The target is a bacterial protein containing a DUF7700 domain, and the sequence here may be just one domain of it. The binder is a helical miniprotein of 78 residues.

Target sequence: MSLTEMRVGNFIESIPVPHEPEKTRYFPAGSLTIGLEYRVFDPVEEAKKLTAEEIAATGPDSLFHRQDTDQGVSLHVFATDGLAEYLRFDCFADEPHYHYIAPERGNMLVHFDEVTNGPMLDWALRVVRTRAPQMLTAIGADALAASVDADLLNAALNEAAEAAQDYATA

Starting binder: LKERVERLYERYAEEYREELEAARTEGEFKRVLRLIRWLVFQRIVKERGAEFVAENIAEIRYANKGKSNELLEAFRRR

Modelled complex:
């Protein structure tokens, strides 16, 4: 399966803004590494980074067209080798959403419905714990999906969940 | 520029009036507002070019934000 064959979300030709390594905590899980980052997204500042051509190429679901700052915990799923990012869960206060990412091709942005699913971070930890192989396969990362070690992943996610409590009091 | 953005916004908001009225959640409503802001940007790109938009991005965003906030406040009162 490839990213553009997914029946959910909106395709964006560029990859998401890279994570900031100095603000990210890493939890190795064998072939996967879990990243935890608190992000502040400022659409005015992010818009200044775009070229005229990039602005013209934005679609209606581009983060560029959001009007207000947003913030929250990002949960990242990297391949340990090279730290290429395949999944990102932006558990943002205003517009929570997540990404299926195909390095060098783009991403599929899916809006998250907290009314039906509950708090996003809890949901994100649960789906990575139980569905990471299926999500990676949907991206086309079949070898990575097959390499997932459920016990190592579960342990890394437990550590990430505990670490994320540092942000709950902010 | 502000006045042009506001007129374009109002025109697109009228075009998408049914979608704005049909939205049942603030999230659904905000997504329609974002579509309208995108249309305003794309129209100005066509009229003035992408470099003009990049050079005037703060004014365009500010005017779009003002119009969006008017509609969002009205939505929250429904």
């Amino acid at each position: 399966m490839s990213l553009t064959e997914m029946r959910v979300g909106n395709f964006i030709e560029s990859i998401p803004v890279p994570h900031e390594p100095e603000k990210t905590r890493y939890f190795p899980a064998g072939s996967l590494t879990i990243g935890l980052e608190y992000r502040v997204f400022d659409p005015v500042e992010e818009a200044k980074k775009l070229t005229a051509e990039e602005i013209a190429a934005t679609g209606p679901d581009s983060l560029f067209h959001r009007q207000d700052t947003d913030q929250g915990v990002s949960l990242h799923v990297f391949a340990t080798d090279g730290l290429a990012e395949y999944l990102r869960f932006d558990c943002f206060a205003d517009e929570p959403h997540y990404h299926y990412i195909a390095p060098e091709r783009g991403n599929m942005l899916v809006h998250f419905d907290e009314v039906t699913n509950g708090p996003m971070l809890d949901w994100a930890l649960r789906v990575v714990r139980t569905r990471a192989p299926q999500m990676l396969t949907a991206i086309g990362a079949d070898a990575l999906a097959a390499s997932v070690d459920a016990d190592l992943l579960n342990a890394a996610l437990n550590e990430a969940a505990e670490a994320a409590q540092d942000y709950a009091t902010a | 520029l502000k006045e042009r953005v506001e007129r374009l916004y109002e025109r697109y908001a009228e075009e998408y009036r049914e979608e704005l009225e049909a939205a049942r959640t603030e999230g659904e409503f905000k997504r329609v507002l974002r579509l309208i802001r995108w249309l305003v940007f794309q129209r100005i790109v066509k009229e003035r070019g992408a470099e003009f938009v990049a050079e005037n991005i703060a004014e365009i965003r500010y005017a779009n934000k003002g119009k969006s906030n008017e509609l969002l406040e009205a939505f929250r009162r429904r």

The site comprises a helical stretch of the target from Pro43 to Ala56, the following loop from Thr58 to Asp68, and Glu95 on a separate loop. The binder faces it with its second and third helices. Nothing here is measured in the lab: the structures are predicted, and each effect is judged by computation from the modelled interface. Every candidate makes one substitution in the template, the best design so far, and is compared with it.

## Candidate 1: Trp38→Tyr

Trp38, on the binder's second helix, lies against target Gly59, Pro60 and His65 and hydrogen-bonds to the backbone of Thr58. Replacing it with tyrosine is computed to be neutral, so the starting design remains the template. Tyr38 covers the same residues without the hydrogen bond, which suggests that aromatic packing is enough in this setting.

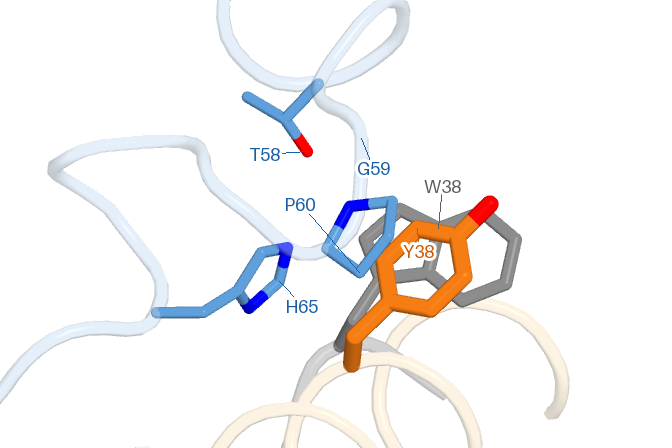
Trp38→Tyr beside target Thr58, Gly59, Pro60 and His65, with the old side chain gray, the new one orange and the target's residues blue. Each close-up shows one of several predicted models, with close polar atoms joined by dashes; the description keeps to bonds found in a majority of the models.

## Candidate 2: Arg37→Gln

Next door, binder Arg37 hydrogen-bonds to the backbone of target His65 and to Gln67, against which it also rests. Glutamine here is computed to be strongly unfavorable and is dropped. The binder no longer has a reliably predicted position, so its contacts cannot be read. Plausibly the shorter, uncharged side chain cannot secure the loop as arginine does.

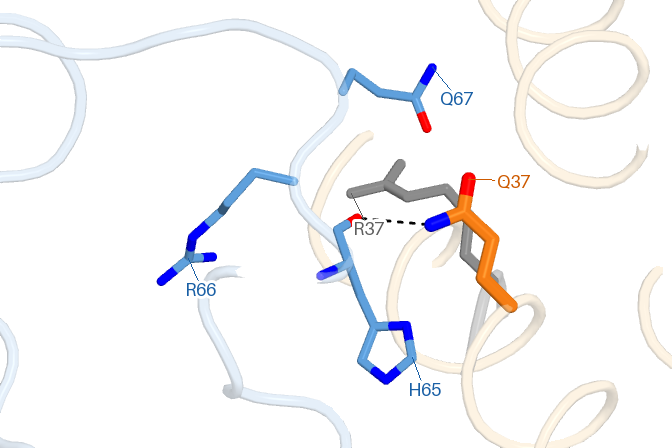
Arg37→Gln with target His65, Arg66 and Gln67.

## Candidate 3: Ile57→Phe

On the binder's third helix, Ile57 touches target Ala47 and Phe64. The substitution to phenylalanine is computed to be strongly favorable, and this candidate becomes the template. The ring keeps those partners and reaches Val44 and Ile55, apparently filling a hydrophobic pocket that isoleucine only partly occupies. Nearby, binder Phe41 now meets target Ile55, while binder Arg34 exchanges its salt bridge with Asp61 for hydrogen bonds to the backbone of Asp61 and Ser62.

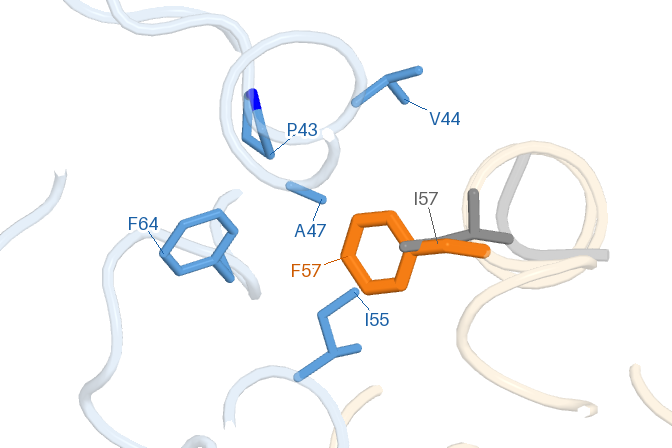
Ile57→Phe among target Pro43, Val44, Ala47, Ile55 and Phe64.

## Candidate 4: Arg34→Trp

Besides those backbone bonds, Arg34 on the binder's second helix packs against target Asp61 and His65 and forms a salt bridge with Glu95, though it sits near the like-charged Arg66. With tryptophan in its place, the result is computed to be strongly unfavorable, and arginine stays. Trp34 only leans on Arg66, and binder Arg37 loses its hydrogen bond to target Gln67. A bulky, uncharged ring seems a poor match for a spot lined with backbone carbonyls and acidic groups.

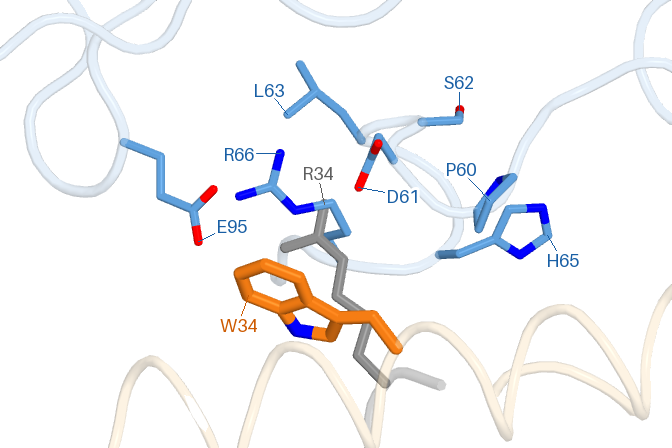
Arg34→Trp with target Pro60, Asp61, Ser62, His65, Arg66 and Glu95.

## Candidate 5: Arg34→His

Histidine now replaces the same binder arginine, which links the target's Asp61 and Ser62 backbone to Glu95. The change is computed to be unfavorable and is not kept. His34 packs against His65 and Arg66, and hydrogen-bonds to Arg66 and the Gln67 backbone. These new bonds apparently do not compensate for losing the original ones and the salt bridge, or for binder Arg37 letting go of the His65 backbone.

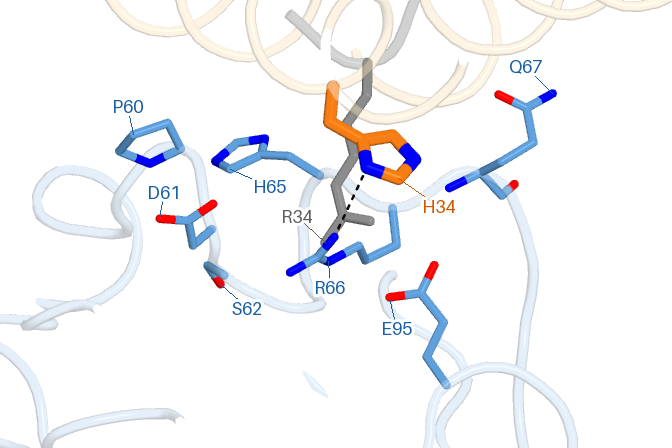
Arg34→His with target Asp61, Ser62, His65, Arg66, Gln67 and Glu95.

## Candidate 6: Phe41→Val

Phe41, on the binder's second helix, spans target Ile55, Ala56 and His65. Shrinking it to valine is computed to be unfavorable, leaving the template unchanged. Val41 reaches only His65, and binder Phe57 loses touch with target Val44. Valine is hydrophobic too, so the likely shortfall is size: it cannot bridge the target's helix and loop.

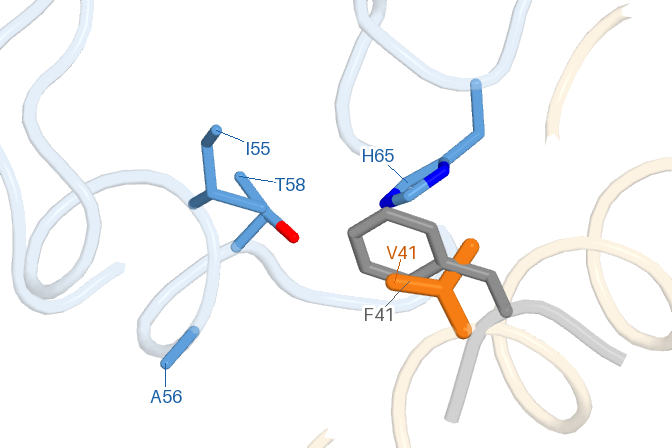
Phe41→Val with target Ile55, Ala56, Thr58 and His65.

## Candidate 7: Arg34→Thr

Threonine takes the place of binder Arg34, the partner of target Asp61, Ser62, His65 and Glu95. This candidate is computed to be unfavorable and is set aside. Thr34 retains only the packing against His65. It no longer brings a positive charge close to target Arg66, but any relief seems outweighed by the lost salt bridge and backbone bonds.

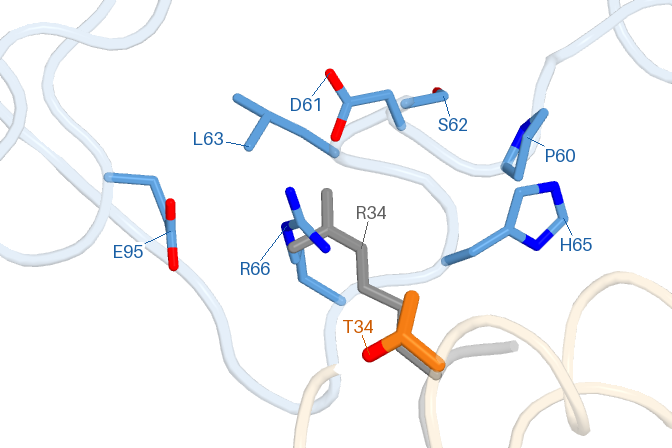
Arg34→Thr with target Pro60, Asp61, Ser62, His65, Arg66 and Glu95.

## Candidate 8: Phe41→Ala

The binder ring that covers target Ile55, Ala56 and His65 is cut back to a methyl group. Alanine is computed to be strongly unfavorable, so Phe41 remains. The prediction no longer settles on a trustworthy arrangement of the two proteins. The progression from phenylalanine through valine to alanine suggests that the interface depends on nonpolar bulk here.

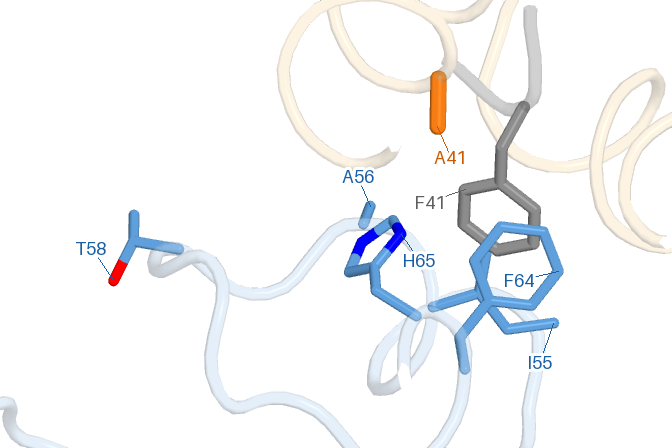
Phe41→Ala with target Ile55, Ala56, Thr58, Phe64 and His65.

## Candidate 9: Ala54→Lys

Ala54, on the binder's third helix, rests against target Ala52. Lysine is computed to make no real difference and is not carried forward. It keeps Ala52, adds packing on Ile55 and hydrogen-bonds to the backbone of Leu50. There is evidently room for a long side chain, but the contacts do not explain why the additions bring no gain.

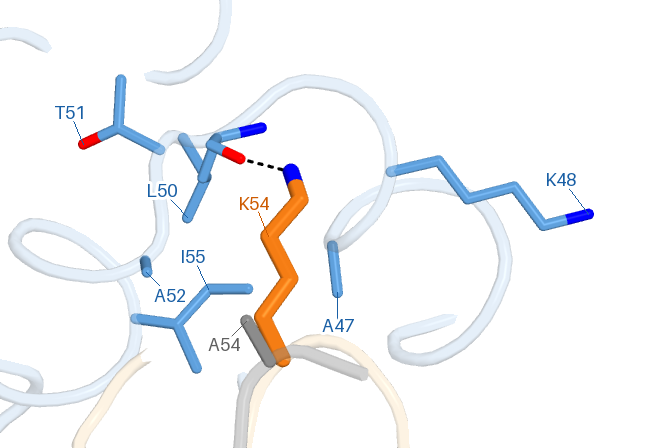
Ala54→Lys with target Ala47, Leu50, Ala52 and Ile55.

## Candidate 10: Leu72→Val

Further along that helix, binder Leu72 only grazes target Gln67. The substitution to valine is computed to be neutral, and the template stands. Val72 has no consistent contact with the target, and there was probably little to lose at this edge of the interface.

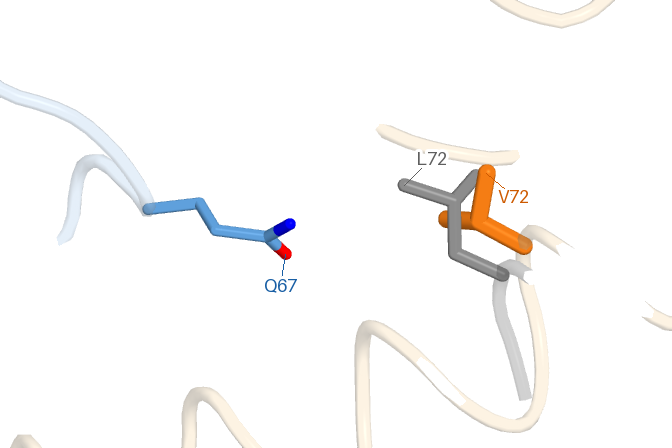
Leu72→Val near target Gln67.

## Candidate 11: Trp38→Tyr

Tyrosine is tried at binder position 38 again, now in the template carrying Phe57. Trp38 still bonds to the target's Thr58 backbone and lies on Gly59, Pro60 and His65. This time the substitution is computed to be unfavorable, and tryptophan is retained. As before, Tyr38 preserves the packing and loses the hydrogen bond, so the local contacts do not explain the different outcome. Perhaps that bond matters more once the rest of the interface fits better.

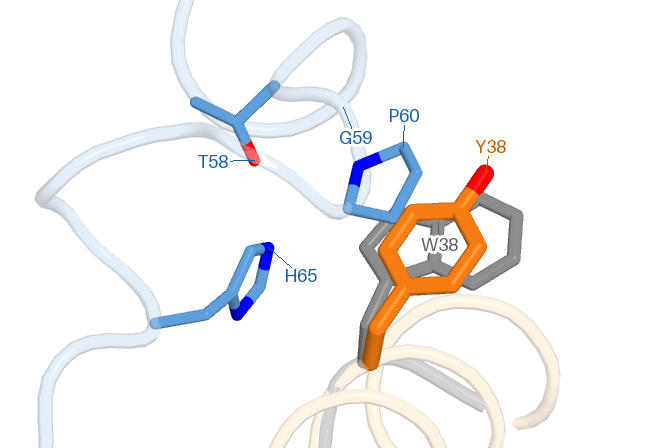
Trp38→Tyr with target Thr58, Gly59, Pro60 and His65.

## Candidate 12: Phe57→Ser

Binder Phe57 sits among target Val44, Ala47, Ile55 and Phe64. Putting serine there is computed to be strongly unfavorable, and the ring stays. Ser57 touches only Phe64, and the binder shifts on the target. Binder Arg34 and Gln42 lose their backbone hydrogen bonds, while binder Arg24 finds target Asp113 and Val115. A small polar residue leaves the pocket largely empty, which probably removes an anchor that positions the other contacts.

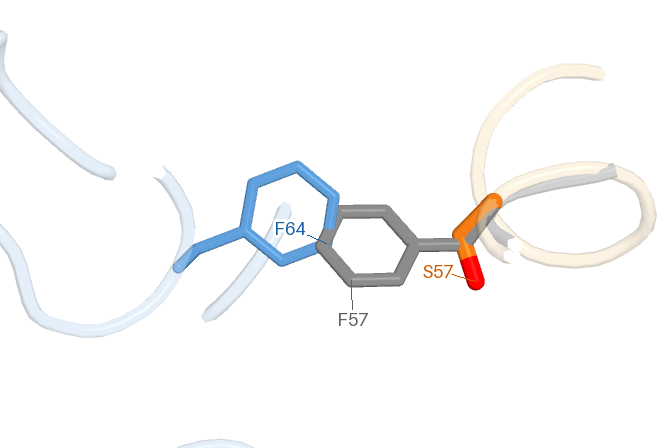
Phe57→Ser beside target Phe64, with the old binder laid onto the new pose.

## Candidate 13: Glu51→Met

Glu51, on the binder's third helix, touches target Ala52 and lies near the similarly negative Glu53. Methionine is computed to be neutral and is not adopted. It keeps the Ala52 contact and removes the pairing of like charges, so that repulsion probably costs little, perhaps because water screens it.

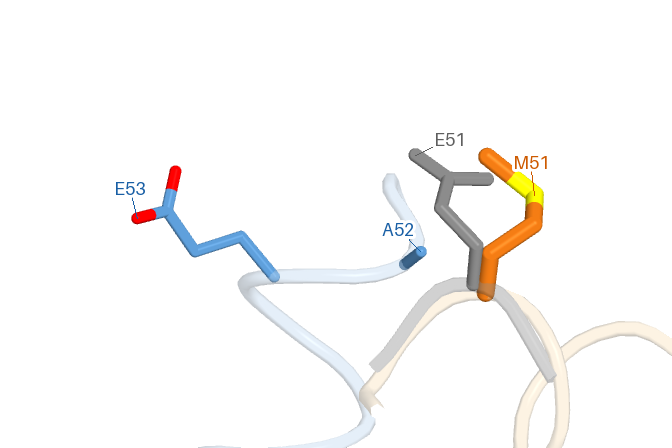
Glu51→Met with target Ala52 and Glu53.

## Candidate 14: Arg61→Tyr

Arg61, a helical turn beyond Phe57 on the binder, packs against target Pro43 and hydrogen-bonds to the backbone of Arg66 and Gln67. The substitution to tyrosine is computed to be favorable, making this the new template. Tyr61 keeps those interactions and adds packing on Val44, and binder Arg34 gains a bond to the target's Pro60 backbone. Tyrosine seems to suit this boundary between nonpolar helix and polar loop, offering a ring to one and a hydroxyl to the other.

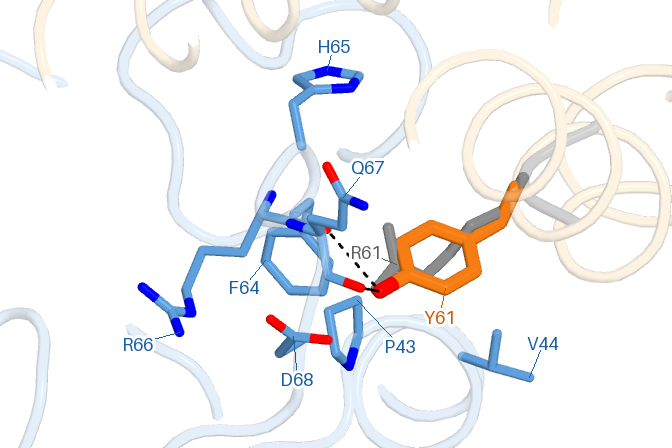
Arg61→Tyr with target Pro43, Val44, Phe64, Arg66 and Gln67.

## Candidate 15: Arg34→Gln

Binder Arg34 now bonds to the backbone of target Pro60, Asp61 and Ser62, packs on Asp61 and His65, and pairs with Glu95. Exchanging it for glutamine is computed to be unfavorable, so the template holds. Gln34 keeps the Pro60 and Ser62 bonds and the His65 packing, but loses Asp61 and Glu95. Every replacement tried here gives up the Glu95 salt bridge, which points to a need for positive charge as well as hydrogen bonding.

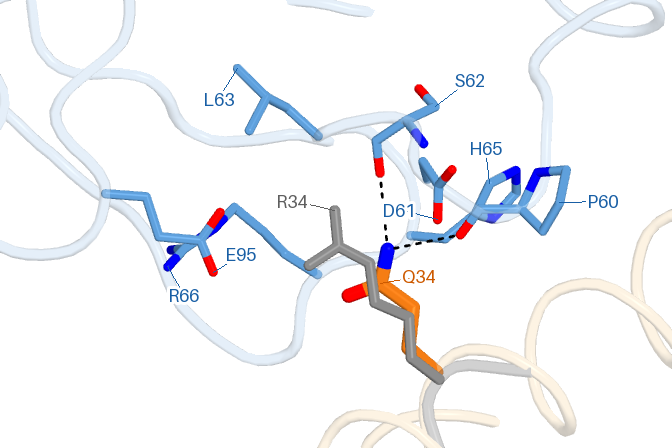
Arg34→Gln with target Pro60, Asp61, Ser62, His65, Arg66 and Glu95.

## Candidate 16: Arg37→Lys

Lysine conserves the charge of binder Arg37, which bonds to the target's His65 backbone and both bonds to and packs against Gln67. The swap is computed to be unfavorable and is discarded. Lys37 keeps the hydrogen bonds but not the packing, and binder Arg34 loses its bonds to target Pro60 and Ser62. Taken with the glutamine result, this suggests that length and charge help, while arginine's flat guanidinium group adds something lysine lacks.

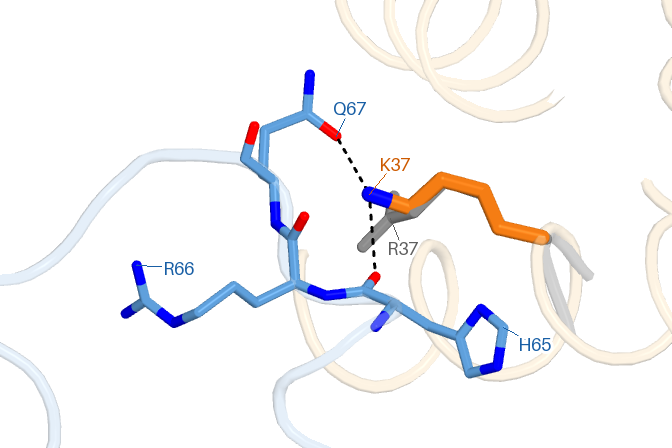
Arg37→Lys with target His65, Arg66 and Gln67.

## Candidate 17: Gln42→Lys

Gln42, on the binder's second helix, hydrogen-bonds to the backbone of target Ala56. With lysine, the effect is computed to be neutral, and glutamine is kept. Lys42 merely brushes Ala56, so that hydrogen bond appears dispensable.

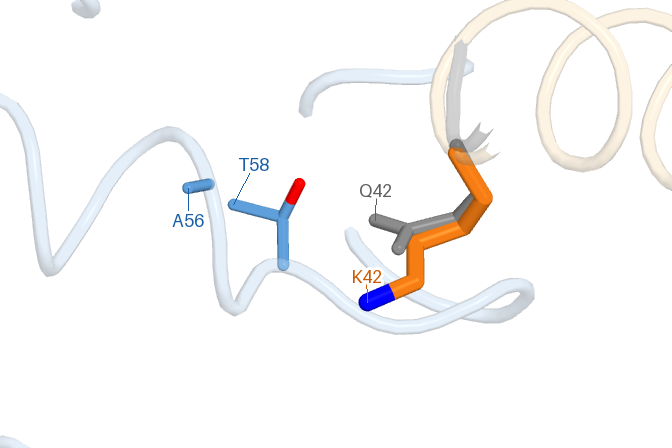
Gln42→Lys with target Ala56 and Thr58.

## What the target wants

The best design is candidate 14, which carries Ile57→Phe and Arg61→Tyr. Its interface is predicted with confidence and is computed to be far more favorable than that of the starting design.

Final binder: LKERVERLYERYAEEYREELEAARTEGEFKRVLRLIRWLVFQRIVKERGAEFVAENFAEIYYANKGKSNELLEAFRRR

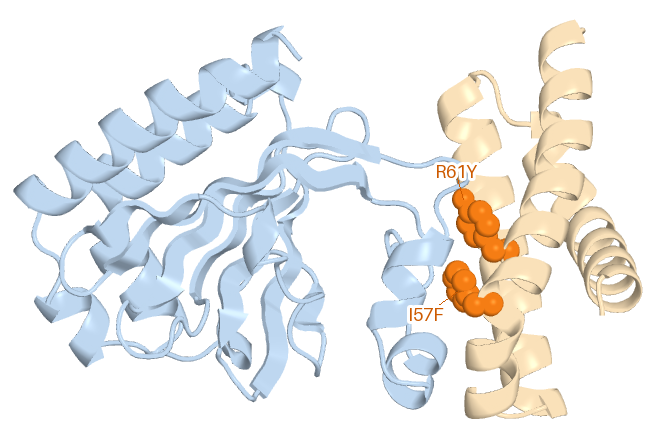
The whole final complex, with the target pale blue, the binder pale orange and the side chains that differ from the start as orange spheres.

The predictions favor large aromatic side chains against the target's nonpolar surface. Binder Phe57 fills the pocket formed by Pro43, Val44, Ala47, Ile55 and Phe64, and binder Phe41 bridges Ile55 and Ala56 to His65. At position 61, tyrosine covers target Pro43 and Val44 while bonding to the loop backbone. At position 38, tryptophan is the safer choice over the target's Gly59 and Pro60, with its bond to Thr58.

Along the polar part of the loop, the predictions favor arginine at binder positions 34 and 37. Arg34 ties the target's backbone from Pro60 to Ser62 to Glu95, and Arg37 holds His65 and Gln67. Binder positions 42, 51, 54 and 72 tolerate the substitutions tried but gain nothing from them. The changes to avoid are small side chains at 41 or 57 and the replacement of either arginine, even by lysine in the case of Arg37.